Client: The most distinctive feature of this site is a tyrosine exposed on a strand, with a phenylalanine close by. The target is the lipoyl-binding domain-containing protein from Polycladospora coralii, possibly one domain of it.

Target sequence: MIVRINRIKNSNSRGTIVEVASDYGTIEATWMGEVPDLQKLYDVEFDIPIKLRWGNEIKKSNHNSYSIYSFSESTCLIGKIVSSDRVDNCTLFKIGNSNVLLETIGEVYEAGSMIEVTTPEVLLYNTHV

Starting nanobody: QVQLQESGGGLVQPGGSLTLSCAASGYTFSNYLVGWFRQAPGKENEGVAAIIVSSGSTTYADSVKGRFTISRDNAKDTVYLRMNSLKPEDTAIYYCASGDLGKYSYSGFDYWGQGTQVTVSS

Modelled complex:
Amino acid sequence: MIVRINRIKNSNSRGTIVEVASDYGTIEATWMGEVPDLQKLYDVEFDIPIKLRWGNEIKKSNHNSYSIYSFSESTCLIGKIVSSDRVDNCTLFKIGNSNVLLETIGEVYEAGSMIEVTTPEVLLYNTHV
Amino acid sequence: QVQLQESGGGLVQPGGSLTLSCAASGYTFSNYLVGWFRQAPGKENEGVAAIIVSSGSTTYADSVKGRFTISRDNAKDTVYLRMNSLKPEDTAIYYCASGDLGKYSYSGFDYWGQGTQVTVSS
């Protein structure tokens, strides 16, 4: 996913806290690795570093568009299930053309369903593409 | 361009209720996130409640869950914050803010109202 670095904030134990803008919205996230440059565009991969429970952190969405936002120390990601694997506890989730691999617990929804994912933290990795 | 105007602030006793209004003018609400924020003296701005106008999906800060309700009236281009069981720590300037979920923006909330004072005191 292409993001622009709008703000560089404090650091946490994992990396630099940044505010990033994308075609799908603006979030606060943890930037992994070297501190990025303000107002620069990067291609990033998203990681959600927690297990997500179906019916809790992952819910069916009434919203029909890909969207991301941060509010009240949480980040919400609205996207579509591409596939789920109960054996591996993995769900492939997409925001536009960007895939995010989720570690999940519990009963899955069908592929093609729009879902809301809520997480206290999102990690960003520069793909260097 | 979206313009936002808050109203409904005032002085209220602990345990009392107020409803804040945020009237919007400008463009289409179809993909807008609208939020209420508050700032107490000497404290940082905090998000209180947010709503996706098109879907009605809501988010609340833990400190206000069960006491505050965000709602919308799309016919009036207005978002409300109903505040019940008010406490002295709810005293703040309350701001309405909005942003377009489908675009690059500086903060996710690009348009801000002027703020309305809520004071909870006996």
């Amino acid at each position: 996913m292409i993001v622009r670095i709008n703000r560089i904030k404090n650091s946490n134990s994992r990396g630099t806290i940044v505010e990033v803008a994308s075609d799908y919205g603006t979030i606060e996230a943890t930037w992994m690795g070297e501190v990025p440059d303000l107002q620069k565009l990067y291609d990033v991969e998203f990681d959600i570093p927690i297990k997500l429970r179906w019916g809790n952190e992952i819910k069916k969405s009434n919203h029909n568009s890909y969207s991301i936002y941060s509010f009240s120390e949480s980040t919400c990601l609205i996207g579509k299930i591409v596939s789920s694997d109960r054996v591996d506890n993995c769900t492939l989730f997409k925001i536009g053309n960007s895939n995010v691999l989720l570690e999940t617990i519990g009963e899955v929804y069908e592929a093609g369903s729009m879902i809301e994912v809520t997480t206290p933290e999102v990690l960003l990795y520069n793909t260097h593409v | 361009q979206v313009q936002l105007q808050e109203s409904g602030g005032g002085l209220v006793q602990p345990g009392g209720s107020l409803t804040l209004s945020c009237a919007a003018s400008g463009y289409t609400f179809s993909n807008y996130l609208v939020g209420w924020f508050r700032q107490a003296p000497g404290k940082e701005n905090e998000g209180v409640a947010a709503i996706i106008v098109s879907s009605g999906s809501t988010t609340y800060a833990d400190s206000v869950k069960g006491r505050f309700t965000i709602s919308r009236d799309n016919a009036k281009d207005t978002v409300y914050l109903r505040m019940n069981s008010l406490k002295p720590e709810d005293t703040a300037i309350y701001y309405c803010a909005s942003g377009d979920l489908g675009k690059y923006s500086y903060s996710g909330f690009d348009y801000w109202g002027q703020g309305t004072q809520v004071t909870v005191s006996s």

Both chains are numbered sequentially from their first residue, so the tyrosine is Y69 and the phenylalanine F71. How does the nanobody meet them?

Consultant: Everything I can tell you, poses and binding outcomes alike, is computed from a model's view of the interface; nothing has been measured. In the starting model, binder residues L33 in CDR1, I52 in CDR2 and L101 in CDR3 pack against the target's Y69, while F37, A50, T59 and F109 cover its F71. Further along CDR3, Y104 lies over the target's R4, A21, S22 and D23, and S105 hydrogen-bonds to N6 and T26. In CDR2, S57 hydrogen-bonds to the target's E116.

Client: Start with L101V. L101 sits in CDR3 and packs on the target's S67 and Y69. How would you characterise the impact on the bound state?

Consultant: It is predicted to be destabilised, so the starting design stays the running best. V101 makes only light contacts around Y69, H63 and S67. Valine is shorter than leucine, which probably leaves the tyrosine less well covered.

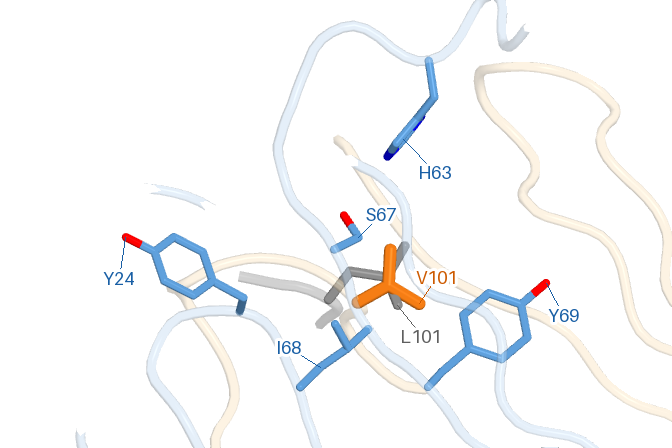
L101V at the target's Y69, S67 and H63, with the old side chain in gray, the new one in orange and the target's residues in blue. Here and below, any dashes link polar atoms that lie close in one sampled model; the description keeps to bonds found in a majority of the models.

Client: The next design pairs two CDR2 mutations, S54W and S57V. S54 lightly touches the target's H63, and S57 hydrogen-bonds to E116. Does this variant retain less affinity for the target than the running best?

Consultant: Yes, far less, according to the prediction, and neither mutation is kept. The model finds no placement it trusts, so there are no new contacts to read. Valine's side chain cannot replace the serine's hydrogen bond to E116, which may contribute, but the two mutations can't be separated.

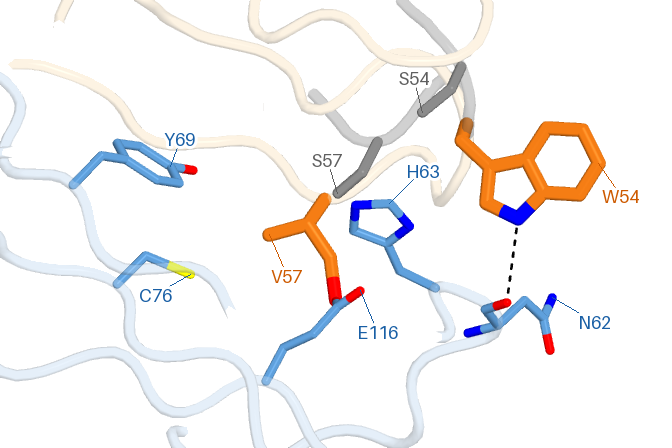
S54W and S57V in CDR2, near the target's H63, Y69 and E116.

Client: Now a triple: S30D in CDR1, with K103Q and Y104F in CDR3. S30 has no steady contact, K103 brushes the target's S22, D23 and G25, and Y104 packs on R4, A21, S22 and D23. Is complex formation favoured or disfavoured?

Consultant: Favoured, by prediction, and all three mutations carry forward into a new running best. F104 keeps all the packing of Y104, and its backbone now bonds to the backbone of S22. Q103 makes a similar backbone link to D23, while D30 still touches nothing. The ring evidently doesn't need its hydroxyl to hold this patch, but the gain can't be assigned to any one mutation.

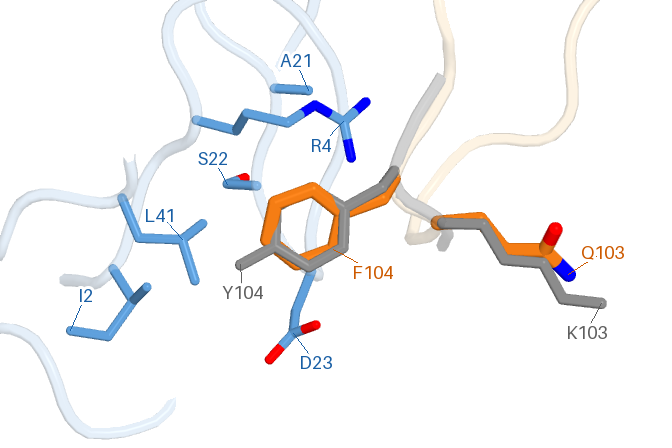
K103Q and Y104F in CDR3, beside the target's R4, A21, S22 and D23.

Client: Back to CDR1, with L33Y. L33 packs on the target's Y69. Is this variant worth synthesizing if my goal is a design predicted to bind more tightly?

Consultant: No, it is predicted to bind much more weakly, so L33 stays. The model gives no reliable pose, and the contacts therefore can't explain the result. One possibility is that tyrosine, larger and more polar than leucine, doesn't fit the space beside Y69.

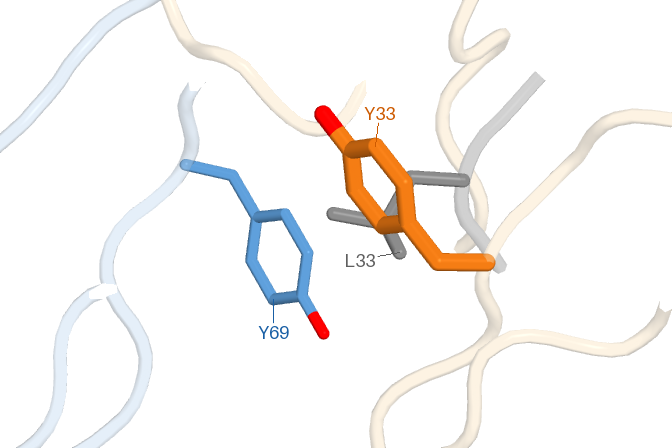
L33Y in CDR1, facing the target's Y69.

Client: Take G108L, late in CDR3. G108 has no side chain to offer and only grazes the target's T26. Is binding predicted to be lower or higher after the mutation?

Consultant: Higher, the model predicts, and L108 joins the running best. The new side chain packs on the target's E19, T26 and I27. Since this is a single mutation, the gain belongs to it, and the likely reason is that leucine supplies a greasy surface where glycine had none.

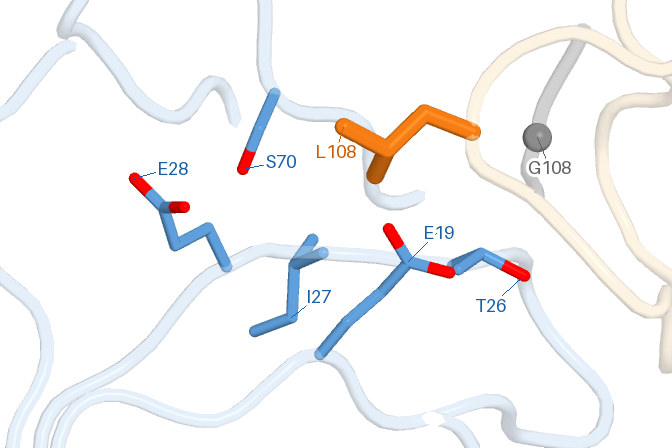
G108L in CDR3, over the target's E19, T26 and I27.

Client: Next come G102A and S105A, both in CDR3. G102 shares a backbone-to-backbone hydrogen bond with the target's Y24. S105 bonds through its backbone to R4 and N6, and through its side chain to T26. How would you characterise the impact on the bound state?

Consultant: It is expected to be destabilised, so both original residues stay. A102 merely grazes D23 and Y24, without the backbone bond. A105 keeps its backbone bonds to R4 and N6 but loses the one to T26, as alanine has no hydroxyl. Either loss could matter, and this design doesn't say which.

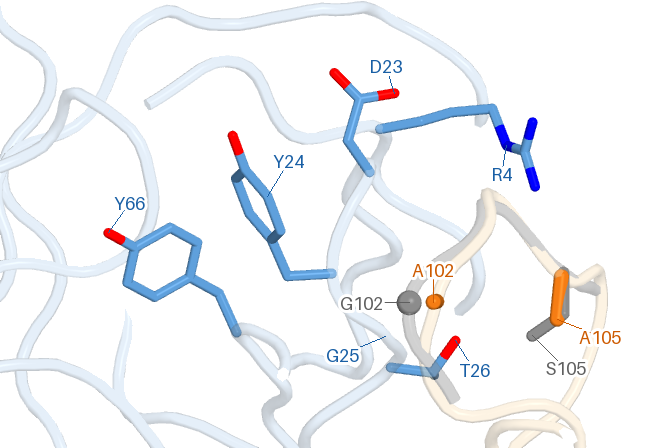
G102A and S105A in CDR3, near the target's R4, Y24 and T26.

Client: What about adding charge with F104D and Y106D? F104 packs on the target's R4, A21, S22 and D23, and also on L41. Y106 packs on R4, with backbone hydrogen bonds to N6 and R7. Does the variant retain less affinity than the running best?

Consultant: Yes, it is predicted to retain far less, and neither mutation is adopted. D106 does form a salt bridge with R4, but D104 loses the aromatic packing and places its negative charge close to the target's own D23. That repulsion probably hurts, though the two changes came together.

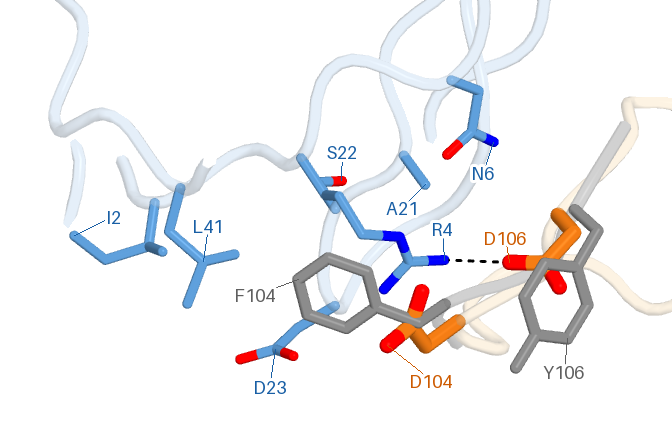
F104D and Y106D in CDR3, around the target's R4, S22 and D23.

Client: Consider N31D in CDR1 with G99V at the start of CDR3. Neither original residue has a steady contact with the target. Is complex formation favoured or disfavoured?

Consultant: Favoured, in the model's estimate, and both mutations enter the running best. The contacts don't really explain why. D31 only skims the target's H63, S65 and S67, and V99 still touches nothing. The improvement therefore belongs to the pair, without a clear cause.

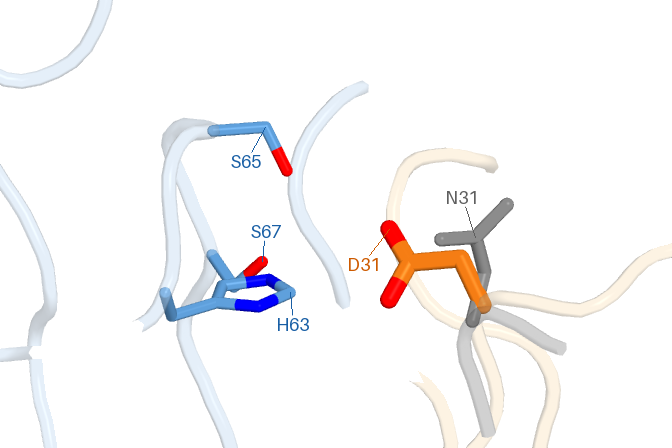
N31D in CDR1, near the target's H63, S65 and S67.

Client: In CDR2, T59E replaces a threonine that hydrogen-bonds to the target's Y69 and packs on F71. Is it worth synthesizing if I want a predicted gain in affinity?

Consultant: Probably not; binding looks about the same in the prediction, so T59 stays. E59 keeps the hydrogen bond to Y69 but packs on that tyrosine instead of F71. Both side chains can hydrogen-bond, which may be why the swap costs little.

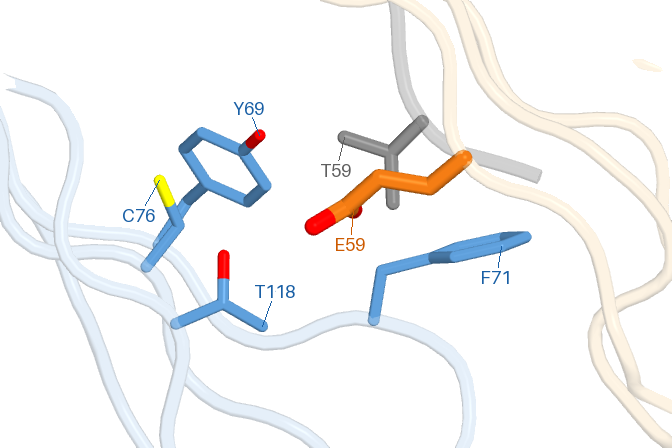
T59E in CDR2, at the target's Y69 and F71.

Client: Here is another triple: L33E, L101Y and S107A. Both leucines pack on the target's Y69, and S107 in CDR3 lightly touches N6, R7, E19 and T26. Is binding predicted to be lower or higher?

Consultant: Much lower, by prediction, and all three mutations are dropped. Again there is no dependable pose to inspect. Replacing greasy L33 with a charged glutamate beside Y69 is a plausible problem, but with three changes at once it remains a guess.

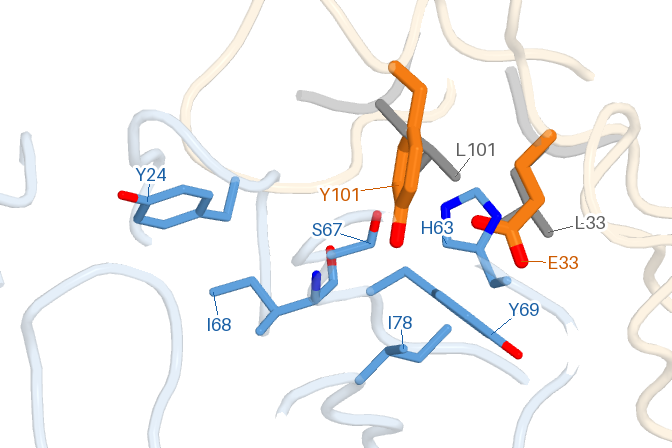
L33E and L101Y around the target's Y69, with the variant laid onto the earlier design's pose.

Client: Suppose position 108 returns to glycine, as L108G. L108 now packs on the target's E19, T26, I27 and S70, and its backbone hydrogen-bonds to E19. What is the impact on the bound state?

Consultant: It is predicted to be strongly destabilised, so L108 stays. G108 just grazes E19 and T26, and nearby backbone bonds from Q103 and F104 disappear as well. This mirrors the gain from G108L, and the loss of greasy surface is again the likely reason.

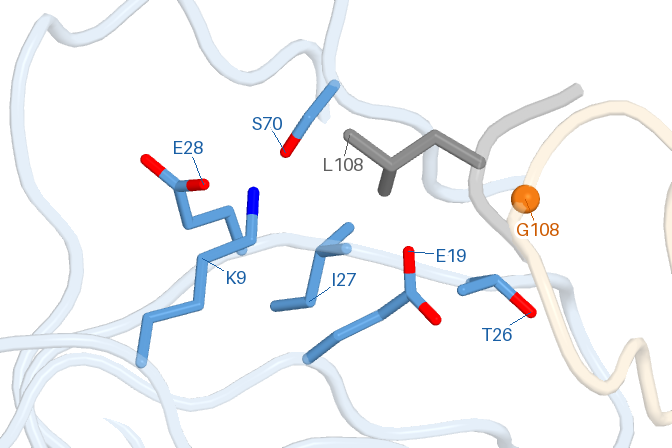
L108G in CDR3, over the target's E19, T26, I27 and S70.

Client: Try D31N with I52L. D31 skims the target's H63, S65 and S67, and I52 in CDR2 lightly touches H63, Y69 and I78. Does this variant retain less affinity than the running best?

Consultant: No, it is expected to retain about the same, and the running best is unchanged. N31 now hydrogen-bonds to H63 and S67, and L52 packs on H63 and Y69. These extra contacts bring no predicted gain, and the model doesn't show why.

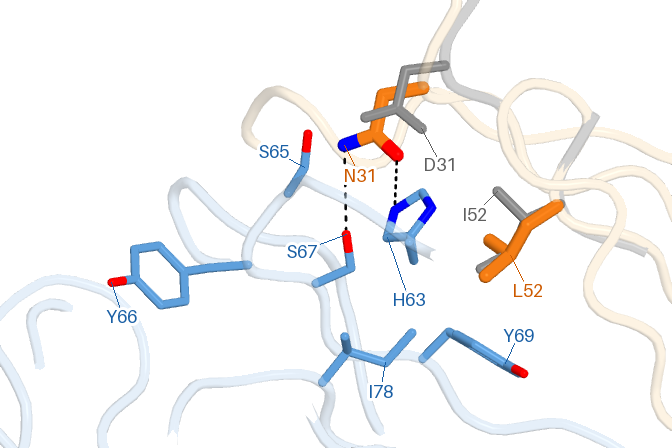
D31N and I52L, near the target's H63, S67 and Y69.

Client: Then S105I, on its own. S105 uses its backbone to bond to the target's R4 and N6, and its side chain to bond to T26. Is complex formation favoured or disfavoured?

Consultant: Strongly disfavoured, by prediction, so the serine stays. I105 packs on T26 but can't hydrogen-bond to it through its side chain, and the backbone bond to R4 is gone too. Greasy contact seems a poor substitute for the polar one here.

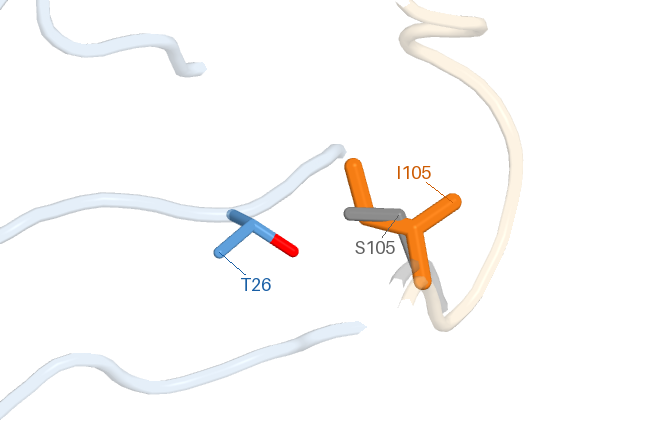
S105I in CDR3, at the target's T26.

Client: F104L keeps position 104 greasy but removes the ring. F104 packs on the target's R4, A21, S22 and D23, with a backbone bond to S22. Is it worth synthesizing if I'm after stronger predicted binding?

Consultant: No, the model predicts weaker binding, and F104 remains. L104 packs only on S22, and the backbone bond there is lost. Leucine lacks the broad, flat aromatic face, which likely explains the reduced coverage.

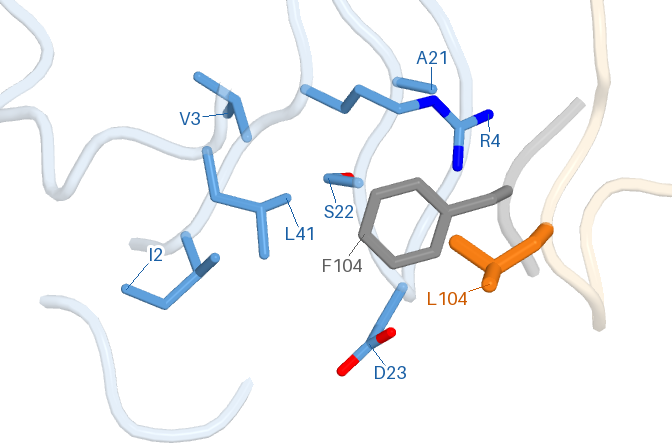
F104L in CDR3, over the target's R4, A21, S22 and D23.

Client: F104P comes together with L108G. F104 covers the R4 to D23 patch just described, and L108 packs on the target's E19, T26, I27 and S70. Is binding predicted to be lower or higher?

Consultant: Much lower, the model predicts, and neither mutation is kept. The whole pose shifts: P104 lands on Y24 and G25, while G108 barely meets T26. L108G was already predicted to be costly alone, so the proline's own share is unknown.

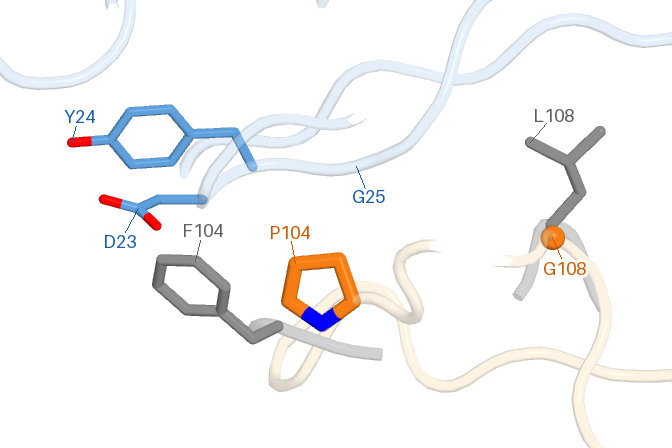
F104P and L108G near the target's D23, Y24 and G25, with the old binder laid onto the new pose.

Client: And L101V, F104Y and L108I together? L101 packs on the target's Y69, while F104 and L108 hold the same patches as before. What is the impact on the bound state?

Consultant: It is predicted to be destabilised, so the running best stands. V101 only brushes H63 and S67. Y104 gains a hydrogen bond to R4 but no longer packs on S22 or D23. I108 keeps its packing yet loses the backbone bond to E19. L101V was also predicted to be worse alone, in the starting design, so it may contribute here, but the three can't be separated.

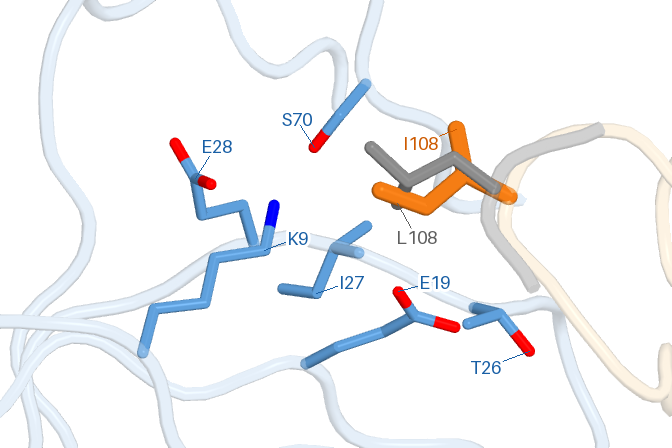
L108I in CDR3, over the target's E19, T26, I27 and S70.

Client: Which design is the overall best, then?

Consultant: It is the one carrying S30D, N31D, G99V, K103Q, Y104F and G108L. It is predicted to bind far better than the starting nanobody, with a confidently modelled interface.

Final design: QVQLQESGGGLVQPGGSLTLSCAASGYTFDDYLVGWFRQAPGKENEGVAAIIVSSGSTTYADSVKGRFTISRDNAKDTVYLRMNSLKPEDTAIYYCASVDLGQFSYSLFDYWGQGTQVTVSS

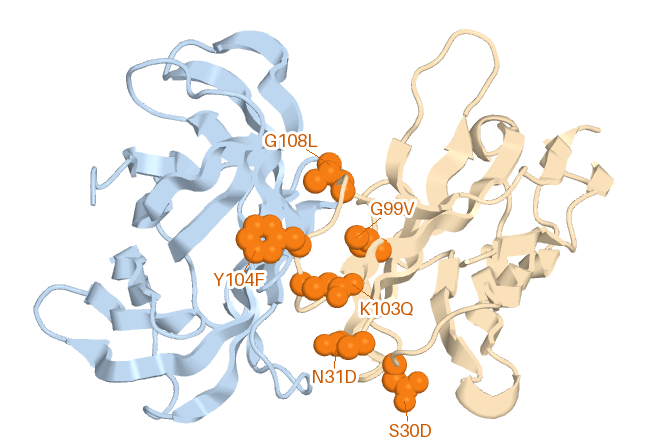
The whole final complex, with the target in pale blue, the binder in pale orange and the side chains that differ from the start as orange spheres.

Client: What does this target want from a binder?

Consultant: The predictions favor greasy side chains over the exposed aromatics. Keep leucine at 33 and 101 against Y69: L33Y and L101V are each predicted to do worse alone, and the other swaps there fail in combinations. Position 104 wants a flat aromatic ring over R4, A21, S22 and D23. Leucine is predicted to be worse there, and aspartate and proline appear only in failing combinations. Phenylalanine is the safe choice, though its edge over tyrosine isn't isolated.

Position 108 has the clearest lesson: in the predictions leucine helps and glycine hurts, each shown by a single mutation. Position 105 wants a small polar residue that can hydrogen-bond to T26. Isoleucine fails there alone, and alanine does worse alongside G102A. S57, bonded to E116, is best left alone, though its loss was tested only together with S54W.

Position 59 tolerates threonine or glutamate, and D31N with I52L changes little. The benefits of S30D, K103Q, N31D and G99V remain tied to the groups they arrived in. Above all, the predictions favor avoiding three things: trimming the greasy contacts, placing negative charge beside D23, and trading the hydrogen bond at T26 for bulk.